A phenylalanine on a loop of Pseudomonas thioredoxin lay at the center of the site bound by this modelled nanobody, with a glutamate two residues away and a helix close by. Every structure and outcome described here came from computation, and none from experiment.

Target: MIFTSRGCAACRYARQQLPRLRLPVERLVWIDAQENFGLVQRYEVFQLPALFLVQNGEFFGALHTSLTPADLRQALTEALARAPEELP

Starting nanobody: QVQLVESGGGLVQAGGSLRLSCAASGRTSSINMMGWFRQAQGKEREFVATISVSTGRTYYTNSVKGRFTISRDDATNTVYLQMNSLKPEDTAIYYCAASSLYYDRSTGERIFQQYWGQGTQVTVSS

A model of the two together, with the target as the first chain:
């Protein structure tokens, strides 16, 4: 899950680059923060873009990482090695 | 408009403690989340801790769990970061940040807006 907005430079970079990367995830789900205030509040989104990992119906929480391929892959690997979290 | 002012940075020996403060002013009623980021020299800014204004729920990056505590005083719109067991790798500029959700009546748009403080230096000597 990836929260973004218009007028966010890092969000524009994420939209252009993340679909081109081979990440250990099945799908990228894009959520416009300004159209989805309920989800922004529920997931307690702090900064954009905000990345959350869901795998096999389990929630692994927020990813706090740079958007470089190496950092993204490491953050995903580390998140999947942790216990699943409670859904917001 | 929201303004954030940090304070409490300084020089401390490894194993020591510091408490950072961030006072929010202006249109604070729309603030959804407040928290802290840090940037070490030559590195990208990284997330440290957040607190939800409405629920008080907290979240921490793994490297600070058990050492740092974020808290908020609702009466003063002030967020604190209590930093214990400090390490040289905690040396960075610490930034207060806030997210705001509001409805812009002039455009009919719902707005997510981010605000940043000026930063306060924390230096941990070995």
């Amino acid at each position: 899950m990836i929260f973004t907005s218009r007028g966010c430079a890092a969000c524009r970079y994420a939209r252009q680059q993340l679909p081109r990367l081979r990440l250990p995830v099945e799908r990228l789900v894009w959520i416009d923060a300004q159209e989805n205030f309920g989800l922004v509040q529920r997931y307690e989104v702090f900064q954009l873009p905000a990345l959350f990992l869901v795998q096999n119906g389990e929630f692994f929480g927020a990813l706090h990482t740079s958007l470089t391929p190496a950092d993204l892959r490491q953050a995903l690997t580390e998140a999947l090695a942790r216990a699943p979290e409670e859904l917001p | 408009q929201v303004q954030l002012v940090e304070s409490g940075g300084g020089l401390v020996q490894a194993g020591g403690s510091l408490r950072l403060s961030c006072a929010a002013s202006g249109r604070t009623s729309s603030i959804n989340m407040m928290g802290w980021f840090r940037q070490a020299q030559g590195k990208e800014r990284e997330f440290v801790a957040t607190i939800s204004v409405s629920t008080g729920r907290t979240y921490y990056t793994n490297s600070v769990k058990g050492r740092f505590t974020i808290s908020r005083d609702d009466a003063t719109n002030t967020v604190y970061l209590q930093m214990n067991s400090l390490k040289p790798e905690d040396t960075a500029i610490y930034y207060c940040a806030a997210s705001s959700l509001y409805y812009d009546r002039s455009t009919g748009e719902r707005i997510f807006q981010q605000y940043w403080g000026q930063g306060t230096q924390v230096t941990v000597s070995s």

Numbering is sequential along each chain, without antibody conventions. The binder surrounded that phenylalanine, target F46, with M33, F37, T50, A97 and S99. Its CDR2 faced target E44, while CDR3 reached the helix bearing target Q34, F37, V40 and Q41.

The first step, T55I, replaced a CDR2 threonine that hydrogen-bonded to target E44. It was predicted to destabilize the complex. No reliable pose emerged, though a branched hydrocarbon is plausibly a poor neighbor for a carboxylate.

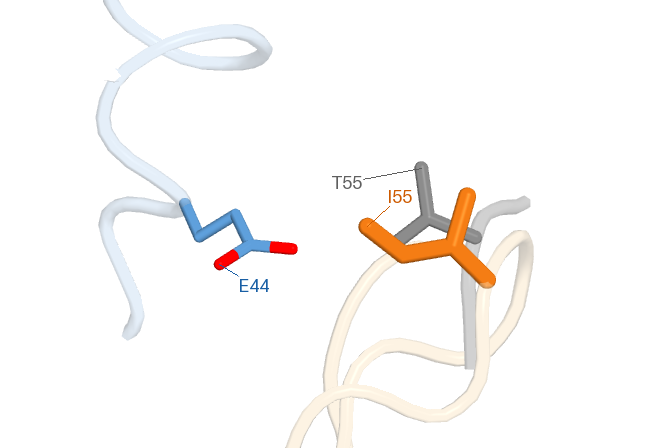
T55I beside target E44, with the old side chain gray, the new one orange and target residues blue. Throughout, dashed lines are the polar contacts of just the one model drawn; the text counts only contacts that most of the models share.

T50K changed a CDR2 residue resting against target F46. The result was far superior by the score and became the best design so far. The lysine kept that contact and hydrogen-bonded to the backbone of target E44. Binder R110 gained a backbone hydrogen bond with target Q34, while binder S52 left E44. The new bonds may have helped, as may removing threonine's branch from beside the ring.

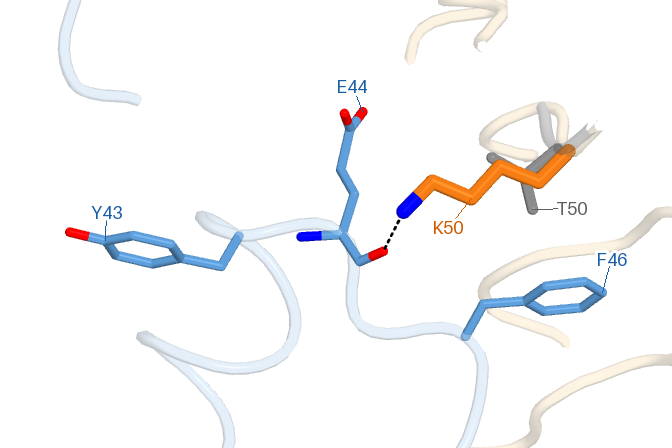
T50K with target Y43, E44 and F46.

In CDR1, M33N replaced a methionine lying against target E44 and F46. It was expected to hurt. Asparagine kept both contacts and hydrogen-bonded to the backbone of target E44 and V45, but binder R57 lost its salt bridge to E44, and contacts from binder Y59 and R110 also lapsed. The added bonds apparently did not repay those losses.

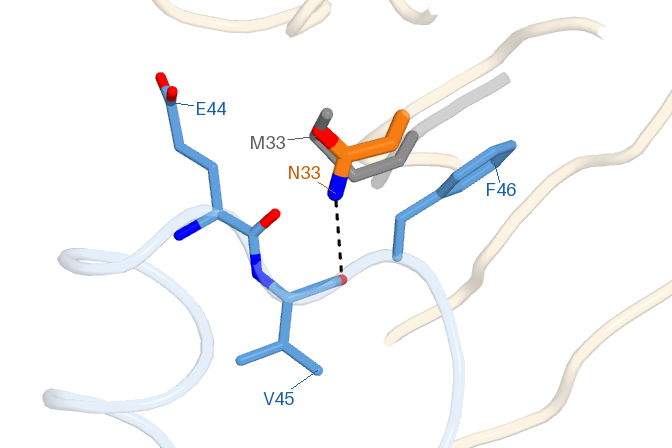
M33N with target E44, V45 and F46.

M33Y/A97W altered the same methionine together with a CDR3 alanine touching target F46. The pair was predicted to destabilize the complex severely, and no dependable pose was found. Two large rings probably crowded the space around F46, although neither could be blamed individually.

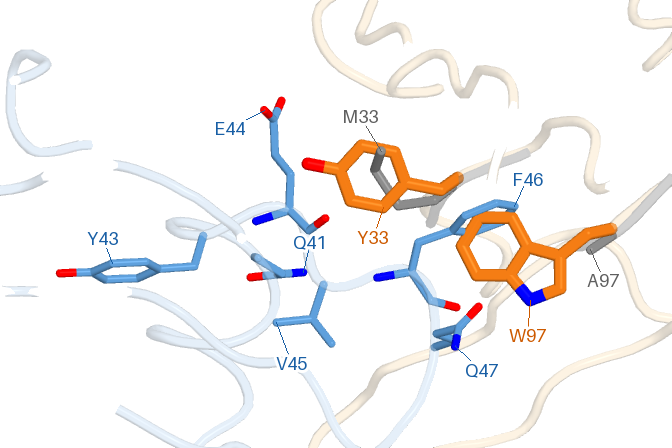
M33Y/A97W laid onto the earlier design's pose, with target residues including E44, V45 and F46.

Another CDR3 neighbor of target F46 was changed in S99D. This design was inferior by the score. Aspartate still touched the ring, so the likely cost was a charge held against a nonpolar surface.

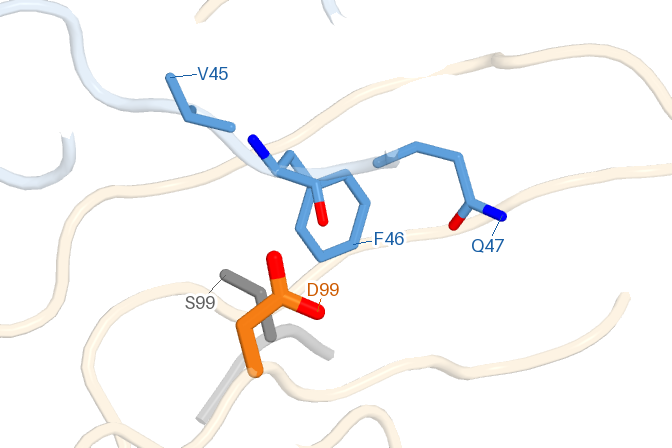
S99D with target V45, F46 and Q47.

N32H/I111L combined two peripheral positions: the CDR1 asparagine grazed target V40, Q41 and V45, and the CDR3 isoleucine grazed target Q34 and F37. The pair was predicted to stabilize the complex and was carried forward. Histidine settled against V40 and hydrogen-bonded to the V45 backbone, while leucine stayed marginal and binder R110 lost its bond to Q34. The contacts suggested histidine as the contributor, but neither substitution was tested alone.

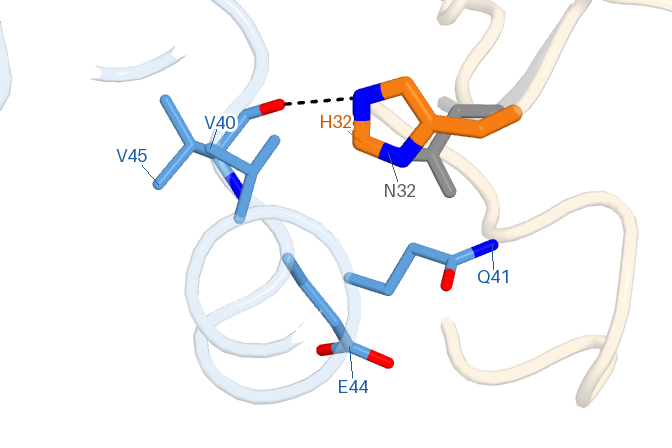
N32H with target V40, Q41, E44 and V45.

Q114D replaced a CDR3 glutamine that leaned on target Q47 and hydrogen-bonded to the backbone of target F46. The score was essentially unchanged, and glutamine stayed. Aspartate hardly reached Q47, but binder W116 picked up that contact, perhaps compensating.

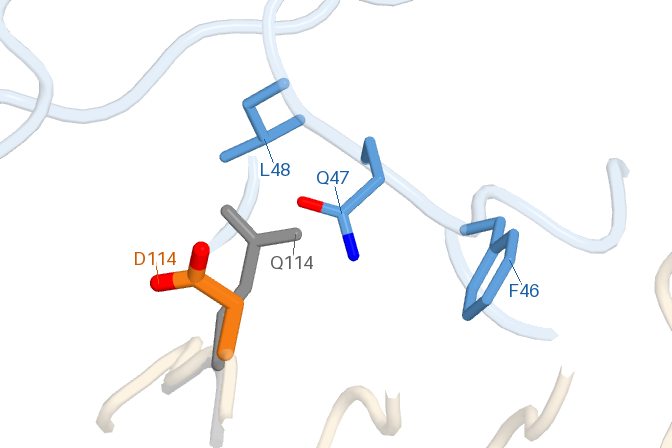
Q114D with target F46, Q47 and L48.

With K50S, the step fell on the lysine that touched target F46 and bonded to the backbone of target E44. It was expected to help, giving a new best design so far. Serine retained only the F46 contact, but binder S52 returned to E44 with a hydrogen bond, and binder H32 packed against target V45. The lysine's bond was thus dispensable, and a small, unbranched residue seemed to let its neighbors fit more closely.

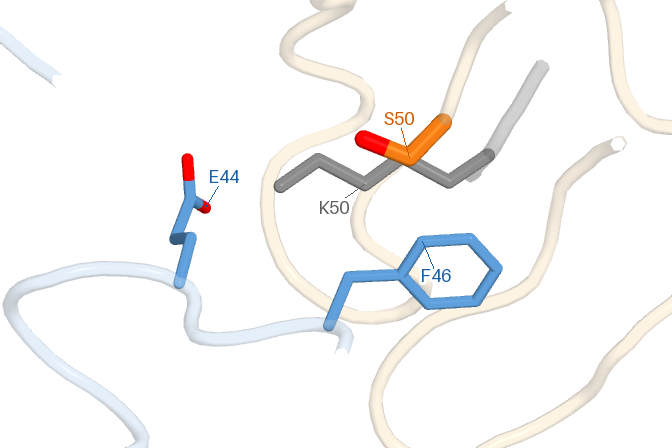
K50S with target E44 and F46.

L101F enlarged a CDR3 leucine seated on target F37, V40 and Q41. The variant was inferior by the score. The ring reached target A33 but left Q41. Although binder S99 gained a bond to the target F46 backbone, binder H32 lost its packing on V40 and V45, and binder F112 lost its bond to target Q34. The extra bulk probably disturbed the fit along the helix.

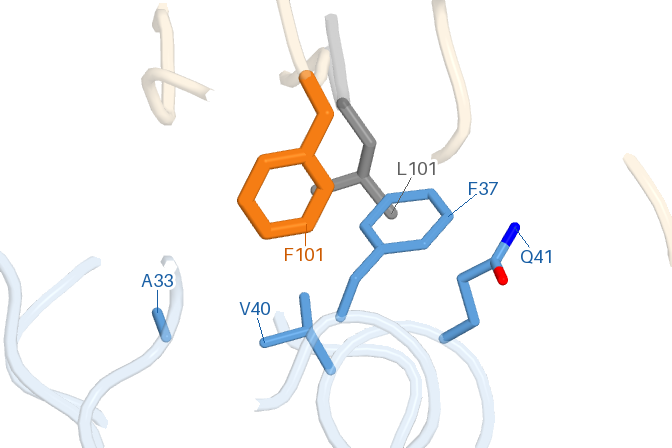
L101F with target A33, F37, V40 and Q41.

F112N replaced a CDR3 phenylalanine that lay among target V40, V45, Q47 and L48 and made a backbone hydrogen bond with target Q34. It was expected to hurt badly. Asparagine touched only L48, and binder H32 slipped off V45. A short polar group apparently could not cover this largely hydrophobic patch.

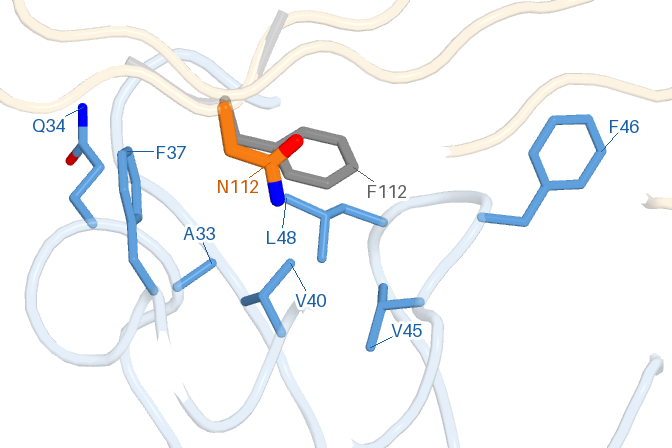
F112N with target residues including Q34, V40, V45 and L48.

F112G removed the same side chain, with its broad reach across the patch, altogether. A large destabilization was predicted. Glycine made no lasting target contact, and H32 again left V45. A new bond from binder S99 to the target F46 backbone evidently could not offset the missing ring.

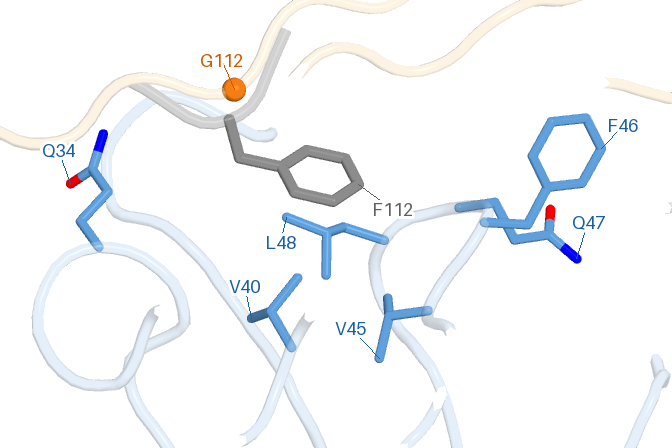
F112G with target Q34, V40, V45, F46, Q47 and L48.

F112Y added a hydroxyl to the ring on that patch. It scored about level with the best design so far, which kept phenylalanine. Tyrosine preserved the Q34 bond, packed on target Q34, V40 and L48, and hydrogen-bonded to the backbone of target F46 and Q47. Binder H32 and S99 lost their packing on V45 and F46, respectively. Together, the three variants suggested that the aromatic ring was what mattered.

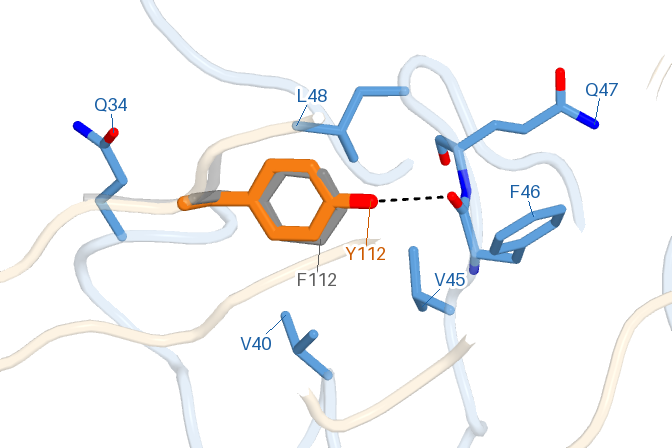
F112Y with target Q34, V40, V45, F46, Q47 and L48.

Back in CDR2, Y59L replaced a tyrosine that both packed against target E44 and hydrogen-bonded to it. The substitution was predicted to destabilize the complex. Leucine touched target H64 instead, and binder S52 also lost its bond to E44. Depriving the glutamate of two partners was the likely cost.

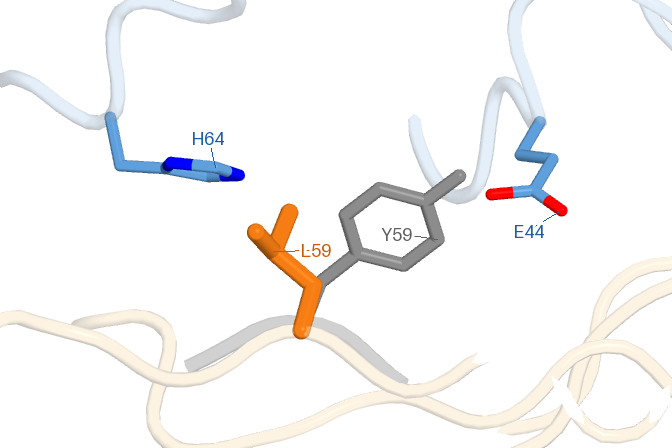
Y59L with target E44 and H64.

S50V changed the serine next to target F46. It was far inferior by the score. Valine still touched the ring, but the binder's framework F47 lost target F46 and H64, and binder H32 lost target V45. Valine branches at its beta carbon, as the starting threonine did, so this shape probably fitted worse than unbranched serine or lysine.

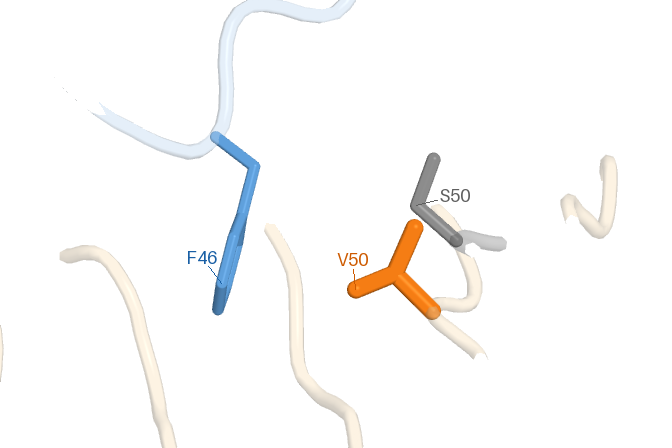
S50V with target F46.

A98S concerned a CDR3 alanine that only brushed target F46. It was expected neither to help nor to hurt, and was not kept. Serine remained just as peripheral. Binder H32 traded packing on target V45 for contacts with V40 and Q41, and binder S99 left F46, changes that seemingly balanced.

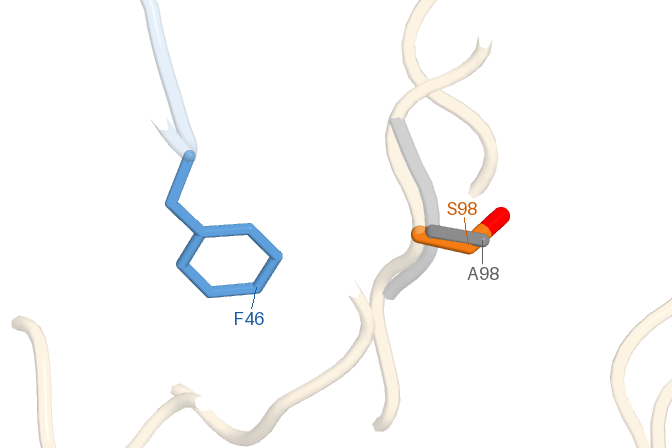
A98S with target F46.

S52G removed a CDR2 side chain that touched target E44 and hydrogen-bonded to it. Predicted stability was much the same, and serine was retained. Glycine scarcely reached E44 and binder H32 left target V45, but binder T55 now packed against the glutamate, which may have covered the loss.

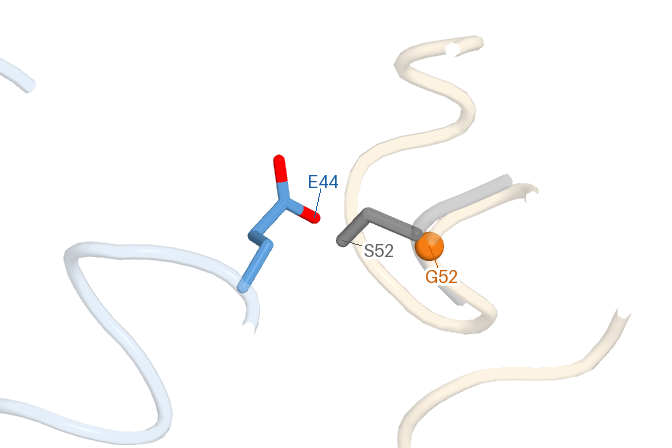
S52G with target E44.

T55K/Y102I replaced the threonine bonded to target E44 and a CDR3 tyrosine at the fringe of target F37. The pair left the score about where it was and was not adopted. Both new residues made only glancing contact, with no salt bridge from lysine, and binder H32 lost its packing on target V45. The threonine's bond therefore seemed expendable, at least in this combination, so its loss alone may not explain T55I.

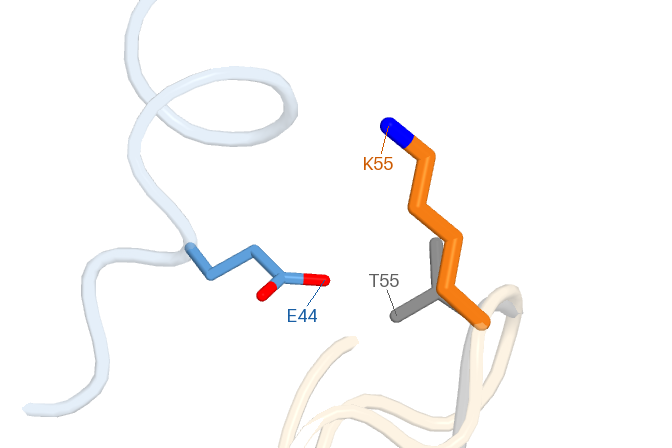
T55K with target E44.

The best design overall carried N32H/T50S/I111L. It was far superior to the start by the score, and its interface was modelled with confidence.

Final nanobody: QVQLVESGGGLVQAGGSLRLSCAASGRTSSIHMMGWFRQAQGKEREFVASISVSTGRTYYTNSVKGRFTISRDDATNTVYLQMNSLKPEDTAIYYCAASSLYYDRSTGERLFQQYWGQGTQVTVSS

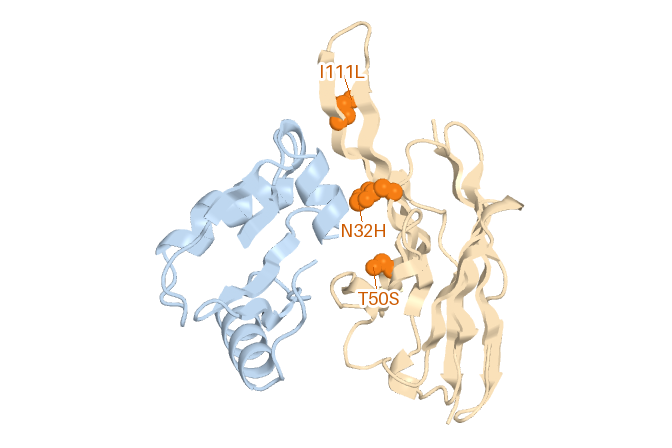
The whole final complex, with the target pale blue, the binder pale orange and the side chains that differ from the start as orange spheres.

The predictions favored a close, uncharged fit around target F46, with binder M33, A97 and S99 preserved and an unbranched residue, best of all serine, at position 50. Target V40, V45 and L48 called for phenylalanine or tyrosine at binder position 112, while the helix preferred leucine to phenylalanine at 101. Histidine at 32, introduced together with L111, added contacts to target V40 and V45. Around target E44, the predictions favored polar partners, especially binder Y59, with more latitude at 52 and 55. They argued against beta-branching at 50, asparagine at 33, large rings at 33 and 97 together, a negative charge at 99, aliphatic replacements at 55 or 59, and loss of the ring at 112.